Student: A phenylalanine on a helix of the target, alpha-ribazole phosphatase CobZ, sits amid side chains from both chains of this antibody Fv.

Target: MVQRLAERGISLEEMVSTALSMYVPDPSMGTEEEVSERVRQELLRALEDPNVAALLLAALKLEEAGGRGAIPRVPADRYRSDPVELVADELLGLQIAQYIGGSRALFEFYRWDREKPGLIASLPPFLDDALGGLLAGVMVKVCS

Starting design: VH: QITLKESGPTLVKPTQTLTLTCTVSGFSHDGDFVHWIRQPPGKALEWLGVILGPLIVLYNAAFMSRLTITKDNSKNQVVLTMNNMDPVDTATYYCARFVTLSNPDDYWGQGTLVTVSS VL: DIQMTQSPSSLSASVGDRVTITCKASQDIKKYLAWYQQKPGKAPKLLIYDAKKRYTGVPDRFSGSGYGTDFTFTISSLQPEDIATYFCQQLEYVPFTFGQGTKLEIK

This is the structural model for those sequences.
């Protein structure tokens, strides 16, 4: 999965950097460098989980379909505007977050969705929410 | 500046449907993260549910069959609907906003008494 | 659902006393426990979050500790205005369950 994301211009280090931009400093967690290493290791562990990998693959495939206007009733130009009636991307992101970090990750996911930090801001709808869910879940697990 | 206020107080007959509104002001993103919590007289607080976004609500499974939480963006309101009310549902109902990660907001409405009696 | 068990259910103490209330979770909730003060006819007020962090404006006499399943709330020197019921709440797993409360009275 790491390689598939890298092929889309989403590197492991960009994901770590983006996660740290949402980190609320807590001295009990150690230095920022120590937190960064825990984020990297937890992110790698999550990406090796076949359930996380499968949900991310679904997001990649849905992103391709959405960009072609292949999602029924959602033309490509409407897809790019992130229409309010399309909530499947949010649902996918929520499930990724909850699988990794439990119920608290759902709240973190919505914080990420509103802030759209770092690389999230430039991603199309399914990748935006899927990576948001992944990183929110990882961050909750690291900070617990 | 930040306020939440429940509608009411309300008297409801058994089997009727309760509708409560929580009017929210002073938040940057309206009624998101609004929880509903109730407290029967002399008893513990019971968490009912939270609205995370316009279409995403988490419910306490014990109430899920008769509880609906919705958001009315035009009126800046979060609406609780509970069907088939029973005298055991008599309680003070609160709407509250708190984010459960890192920097908590702790904002509660004043509470509204709901009485269920024949 | 996670059960939150507080001890004691009620307690009576004198002004200046050290008061300790405990809360036990039926499952590991990590640090995600809050303590509230509730006075009659009022909504709860947050005192402590993440087991040990004081909320803004909360006096230094209020403190919390614990991790996992066993949590402690302490008032270091009881004041007359501290008459209230105190609740814990777990915030790790939905539904976010509350303890049954501890009613604190002044002798």
């Amino acid at each position: 999965m790491v390689q598939r994301l890298a092929e889309r211009g989403i590197s492991l280090e960009e994901m770590v950097s983006t996660a740290l931009s949402m980190y609320v400093p807590d001295p009990s967690m150690g230095t920022e460098e120590e937190v960064s290493e825990r984020v990297r290791q937890e992110l790698l562990r999550a990406l090796e989980d076949p359930n996380v990998a499968a949900l991310l693959l679904a997001a990649l495939k849905l992103e391709e379909a959405g960009g072609r206007g292949a999602i029924p009733r959602v033309p490509a130009d409407r897809y790019r505007s992130d229409p309010v009636e399309l909530v499947a991307d949010e649902l996918l992101g929520l499930q990724i977050a909850q699988y990794i970090g439990g119920s608290r990750a759902l709240f973190e996911f919505y914080r990420w969705d509103r802030e759209k930090p770092g690389l999230i801001a430039s991603l199309p709808p399914f990748l935006d929410d899927a990576l948001g869910g992944l990183l929110a879940g990882v961050m909750v697990k690291v900070c617990s | 500046q930040i306020t939440l206020k429940e509608s009411g107080p309300t008297l409801v007959k058994p089997t009727q449907t309760l509708t409560l509104t929580c009017t929210v002001s002073g938040f940057s993103h309206d009624g998101d993260f609004v929880h509903w919590i109730r407290q029967p007289p002399g008893k513990a607080l019971e968490w009912l549910g939270v609205i995370l976004g316009p279409l995403i609500v988490l419910y306490n499974a014990a109430f899920m069959s008769r509880l609906t939480i919705t958001k009315d963006n035009s009126k800046n309101q979060v609406v609780l609907t509970m069907n088939n009310m029973d005298p055991v549902d008599t309680a003070t109902y609160y709407c509250a906003r708190f984010v459960t990660l890192s920097n908590p907001d702790d904002y509660w409405g004043q509470g509204t008494l709901v009485t269920v009696s024949s | 659902d996670i059960q939150m068990t507080q001890s004691p259910s009620s307690l009576s103490a004198s002004v200046g006393d050290r008061v300790t209330i405990t809360c036990k979770a039926s499952q590991d909730i990590k640090k995600y426990l809050a303590w509230y003060q509730q006075k009659p006819g009022k909504a709860p007020k947050l005192l402590i979050y993440d087991a040990k962090k004081r909320y803004t404006g909360v006096p230094d006499r209020f403190s919390g500790s614990g991790y996992g399943t066993d949590f402690t709330f302490t008032i270091s020197s009881l004041q007359p205005e501290d008459i209230a019921t105190y609740f814990c709440q777990q915030l790790e797993y939905v539904p976010f369950t509350f303890g049954q409360g501890t009613k604190l009275e002044i002798k």

Tutor: The structures and binding effects here are model predictions, so experiments might show otherwise. Binder residues are marked VH or VL, the rest are the target's, and numbering is sequential along each chain.

Student: VH I56 rests on L94 and Y110, VH T100 on R104 and F107, VH S102 on V24, and VL Y32 on R104, C143 and S144. Does VH I56D+T100F+S102H + VL Y32V help, hurt or do neither?

Tutor: It is predicted to be neutral, so the start remains our working design. VH H102 hydrogen-bonds to E108 and R111, perhaps offsetting thinner contacts at the other positions and a lost salt bridge to R114.

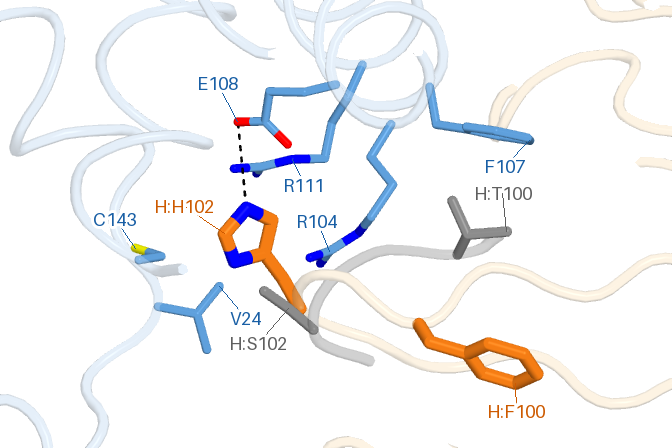
VH S102H+T100F near R104, F107, E108 and R111, with old side chains gray, new ones orange and target residues blue. Each close-up shows one of several predicted models, with close polar atoms joined by dashes; only those that persist from model to model count as bonds in the text.

Student: VH T100's backbone hydrogen-bonds to R104, VL K31 pairs with D26, VL E92 grazes S103 and R104, and VL Y93 has no steady partner. Would VH T100Y + VL K31T+E92D+Y93R hurt the grip?

Tutor: Yes, predicted binding weakens greatly. No reliable bound structure emerges, so contacts cannot explain why.

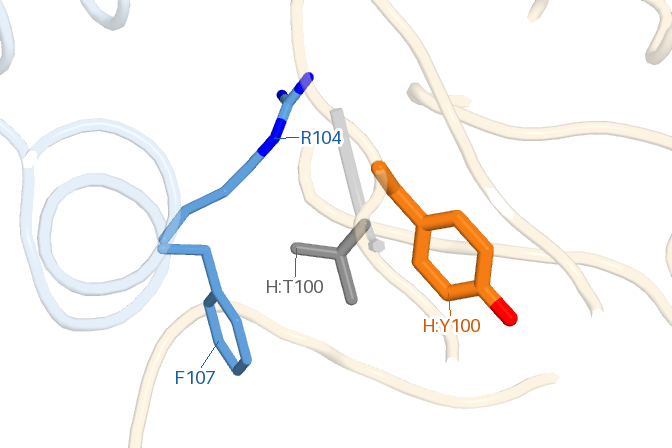
VH T100Y beside R104 and F107.

Student: In CDR-H2, VH L52 lies against L106, F107 and Y110, which VH G53 also brushes. Is VH L52M+G53I worth keeping?

Tutor: No, predicted binding declines. The methionine loses Y110, the isoleucine only skims it and L94, and VH D32 loses its R114 salt bridge. Together they may disturb the fit around Y110.

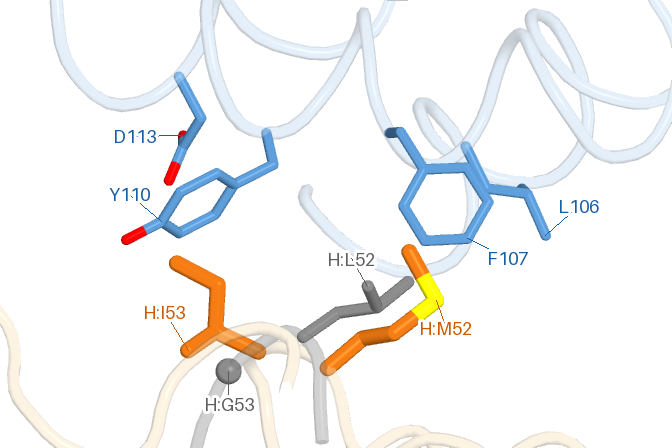
VH L52M+G53I near L106, F107 and Y110.

Student: VH H29 hydrogen-bonds to R114, and VL V94 meets S103. Does VH H29Y + VL V94S weaken or strengthen the grip?

Tutor: Neither; the modelled grip is essentially unchanged. The tyrosine leans on R114 without that bond and the serine hardly reaches S103, suggesting neither original contact is essential.

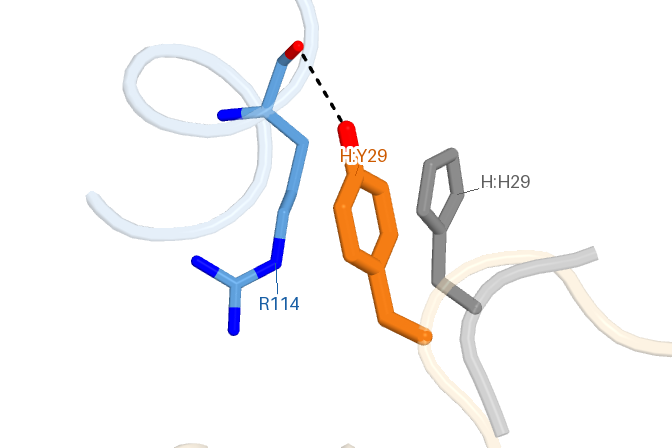
VH H29Y beside R114.

Student: VL K30 in CDR-L1 touches S144. Is VL K30T an upgrade?

Tutor: No, it is a predicted sideways move. Threonine keeps the contact, so lysine's charge seems dispensable.

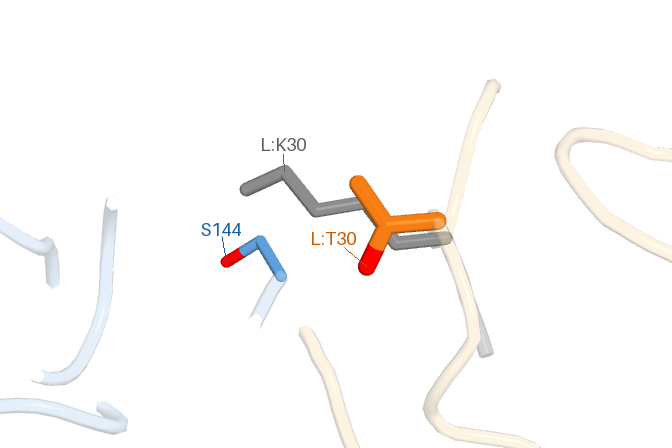
VL K30T beside S144.

Student: VL E92 in CDR-L3 only grazes S103 and R104. Does VL E92Y make a weaker binder?

Tutor: A stronger one is predicted, and it becomes the working design. The tyrosine lies on G102 and makes a backbone-to-backbone hydrogen bond with S103, while VL Y93 now engages Q98. Glycine leaves its backbone exposed, which probably suits a flat ring.

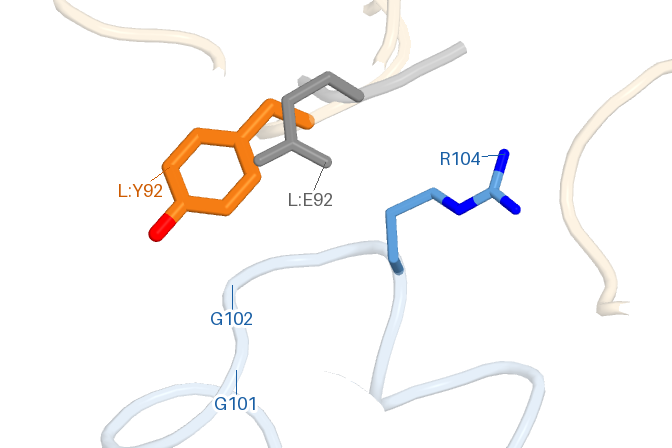
VL E92Y near G101, G102 and R104.

Student: VH H29 in CDR-H1 rests against R114. How does VH H29L rate?

Tutor: It helps predicted binding and is carried forward. The leucine has no lasting target contact, so the interface doesn't explain the gain.

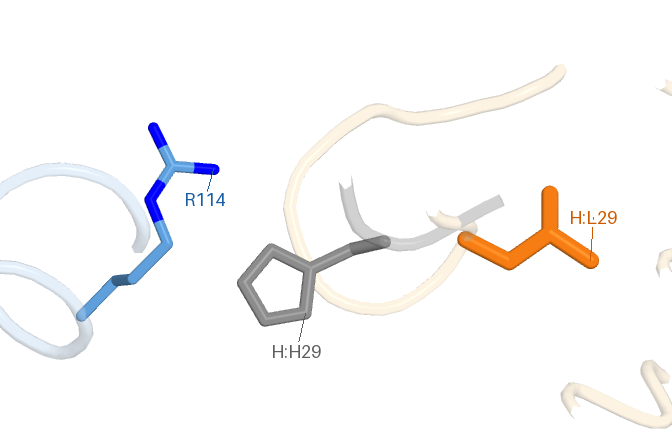
VH H29L with R114.

Student: VH G31's backbone hydrogen-bonds to R114, and VH G53 brushes Y110. Would VH G31Y+G53D hurt binding?

Tutor: No, it is expected to improve binding, and both stay. The tyrosine settles against R114 and the aspartate against Y110, though near the like-charged E90. Aromatic rings suit arginine's flat, charged end, but either substitution could be responsible.

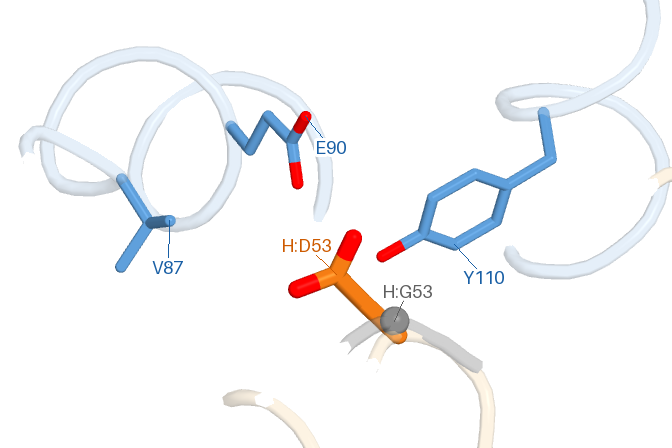
VH G53D near V87, E90 and Y110.

Student: VH L52 covers L106, F107 and Y110, VH I56 meets L91 and L94, VH L58 skims L106, and VL V94 holds S103. Is VH L52D+I56L+L58F + VL V94G worth adopting?

Tutor: No, predicted binding falls sharply. VH L56 meets E90 and L94, and VH F58 reaches L106, but VL G94 keeps only its backbone bond and VH D52 only Y110. Putting charge beside hydrophobic L106 and F107 is a plausible cause, though not an isolated one.

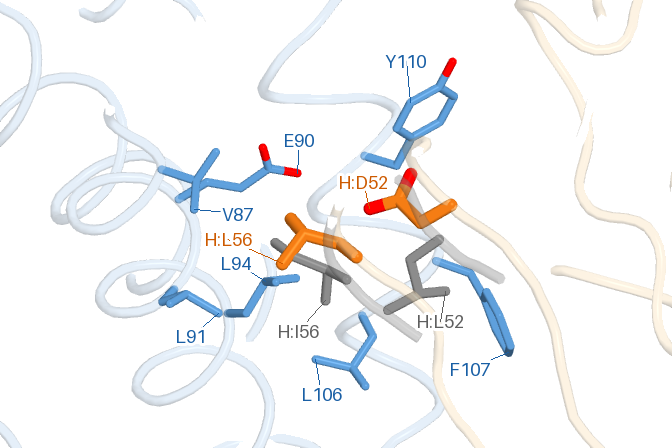
VH I56L+L52D near L94, L106, F107 and Y110.

Student: VH L101 in CDR-H3 touches E108. VL Y93 meets Q98 and G102, VL V94 meets S103, and VL F96 meets S103 and F107. Does VH L101F + VL Y93W+V94L+F96Y weaken or strengthen the grip?

Tutor: It strengthens the computed grip, and all four join the working design. VH F101 nestles among V24, R104, E108, M139, V140 and C143, and VL D50 gains a salt bridge with R104. VL W93 and VL L94 keep the old partners, while VL Y96 just grazes F107. Filling that largely hydrophobic pocket may drive the gain, but the substitutions come together.

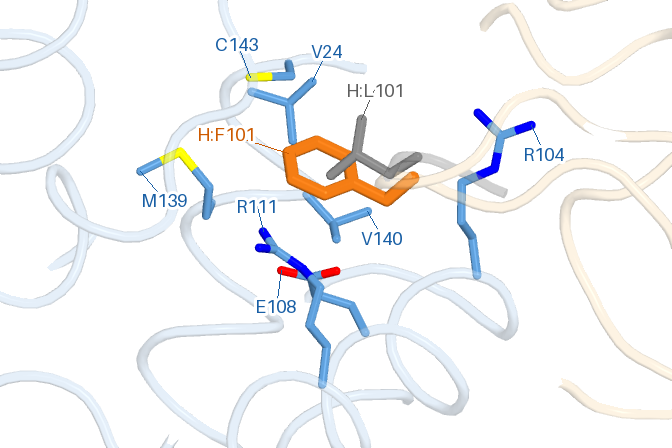
VH L101F with V24, E108, M139, V140 and C143.

Student: VH Y31 leans on R114, VL K31 holds C143's backbone and S144, VL L91 brushes R104, and VL L94 holds S103. Is VH Y31F + VL K31Q+L91V+L94R an upgrade?

Tutor: No, it is a large predicted downgrade, with no dependable bound structure. Arginine might fit poorly near S103, but that is conjecture.

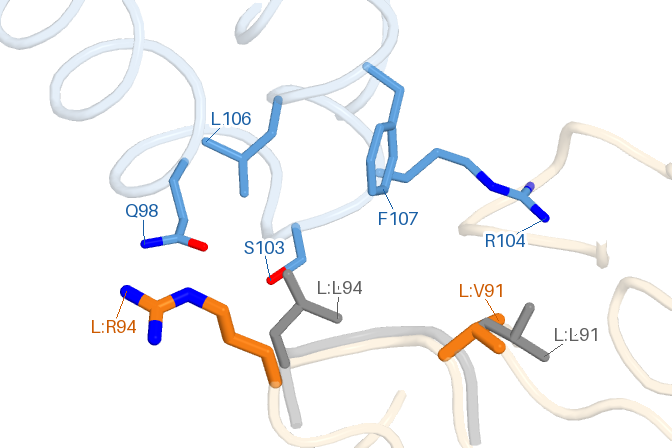
VL L94R+L91V, overlaid on the working design's pose, near S103, R104 and F107.

Student: VL Y32 lies against R104 and S144. Does VL Y32S make a weaker binder?

Tutor: Just an equivalent one, by prediction, so tyrosine stays. Serine hydrogen-bonds to R104, which may make up for the lost packing.

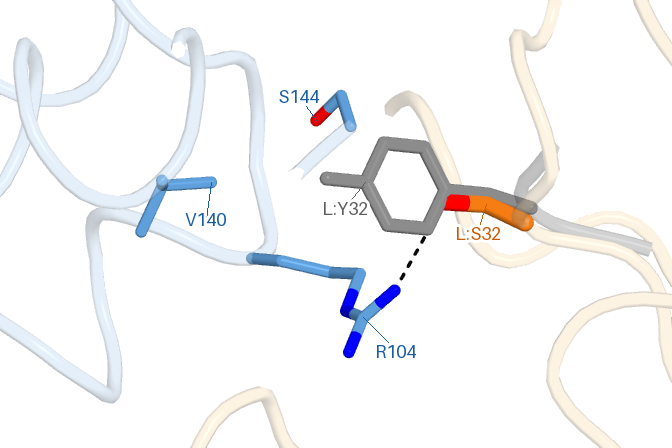
VL Y32S near R104, V140 and S144.

Student: VH I56 touches V87, L91 and L94, VH S102 touches R111, and VL D50 pairs with R104, which VL L91 skims. How does the candidate VH I56V+S102L + VL D50G+L91N rate?

Tutor: It hurts predicted binding badly. VH L102 adds V24 and VL N91 still skims R104, but VH V56 keeps only L91, the salt bridge disappears, and VH F101 loses M139. Those losses may act together.

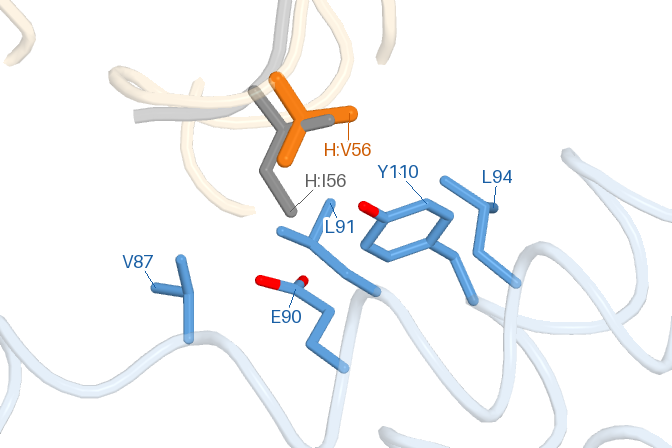
VH I56V near V87, L91 and L94.

Student: VH F101 fills its pocket, VH S102 meets R111, VL Y32 meets R104 and S144, and VL Y92 holds G102 and S103. Would VH F101Y+S102L + VL Y32K+Y92F hurt the grip?

Tutor: Yes, modelled binding is far weaker. VH Y101 hydrogen-bonds to V24's backbone but loses R104, M139 and V140. VH L102 keeps R111, VL F92 leaves G102, and VL K32 brings positive charge close to R104. A hydroxyl in an oily pocket and charge repulsion are both suspects.

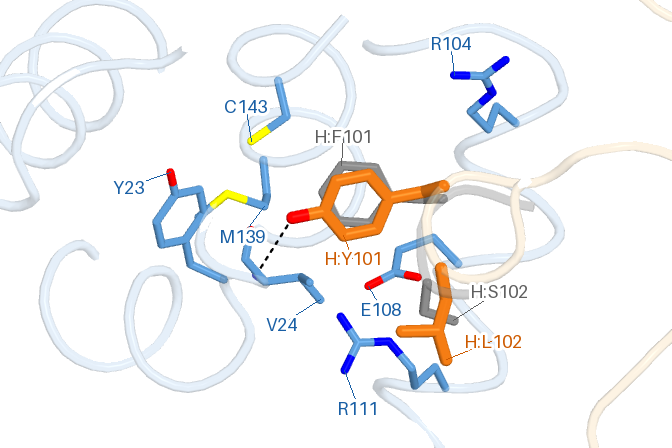
VH F101Y+S102L near V24, E108, R111 and M139.

Student: VL L94 touches S103 and bonds to it through the backbone. Is VL L94F worth keeping?

Tutor: Not especially; predicted binding barely changes. The ring adds Q98 and F107, but the backbone bond and VL K53's salt bridge with D26 go, perhaps an even trade.

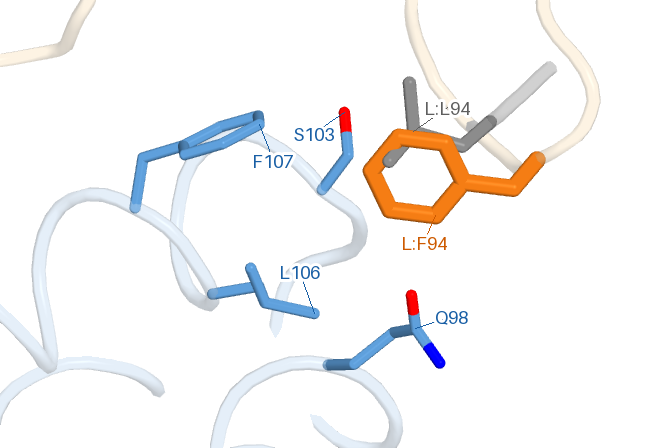
VL L94F near Q98, S103 and F107.

Student: VH H35 sits against F107. Does VH H35W weaken or strengthen the grip?

Tutor: It greatly weakens the predicted grip. Tryptophan still meets F107, but VH F101 loses V24, M139 and C143, suggesting the extra bulk pushes CDR-H3 off its pocket.

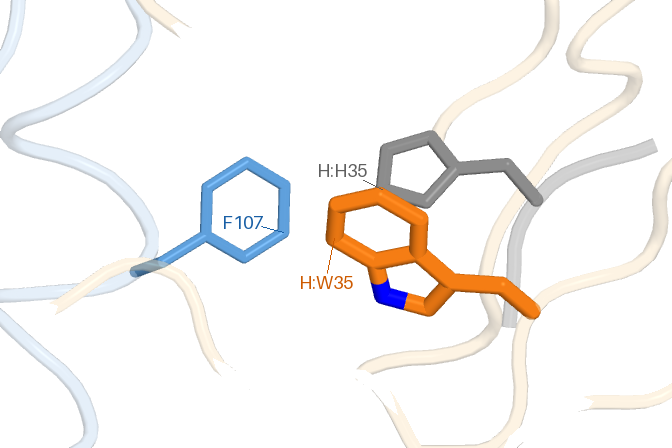
VH H35W beside F107.

Student: VH D53 sits near E90, and both are negative. Is VH D53N an upgrade?

Tutor: No, the prediction is a sideways move. Asparagine hydrogen-bonds to E90 and Y110, so better-looking contacts need not bring a gain; the repulsion probably costs little.

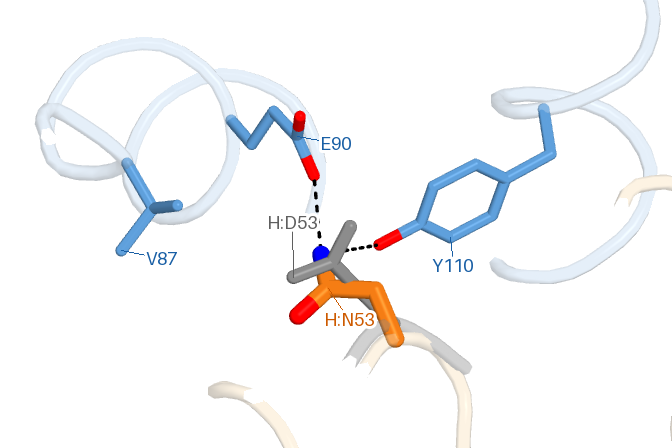
VH D53N near V87, E90 and Y110.

Student: Which design comes out best overall?

Tutor: The one carrying VH H29L+G31Y+G53D+L101F + VL E92Y+Y93W+V94L+F96Y, predicted to bind far better than the start.

Final design: VH: QITLKESGPTLVKPTQTLTLTCTVSGFSLDYDFVHWIRQPPGKALEWLGVILDPLIVLYNAAFMSRLTITKDNSKNQVVLTMNNMDPVDTATYYCARFVTFSNPDDYWGQGTLVTVSS VL: DIQMTQSPSSLSASVGDRVTITCKASQDIKKYLAWYQQKPGKAPKLLIYDAKKRYTGVPDRFSGSGYGTDFTFTISSLQPEDIATYFCQQLYWLPYTFGQGTKLEIK

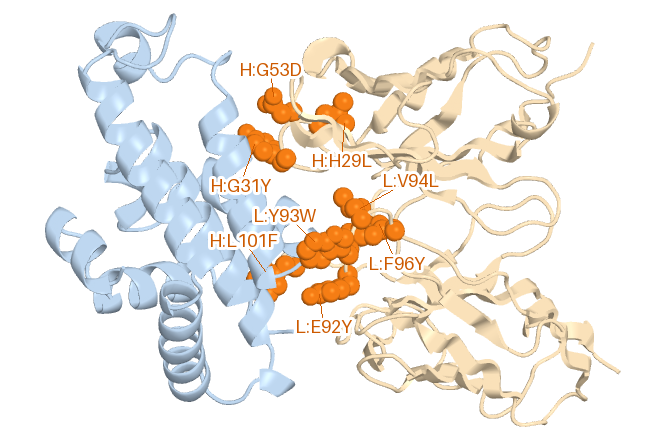
The final complex, with the target pale blue, the binder pale orange and substituted side chains as orange spheres.

Student: What does this target want from a binder?

Tutor: The predictions favor aromatic rings at VL 92 over G102, at VH 101 in the pocket by M139 and V140, and at VH 31 against R114, though only the first is supported by a lone substitution. Around F107 and Y110 they favor keeping VH F33, the compact VH H35 and the hydrophobic VH L52, with acidic VL D50 facing R104. Leucine is preferred to histidine at VH 29, for no visible reason, while VL 30, VL 32 and VH 53 tolerate some change.

They disfavor tryptophan's bulk at VH 35 and candidates that draw VH 101 away from M139. Less certainly, since the evidence comes from combined substitutions, they argue against charge at VH 52 or VL 94, lysine at VL 32, and removing the acid at VL 50.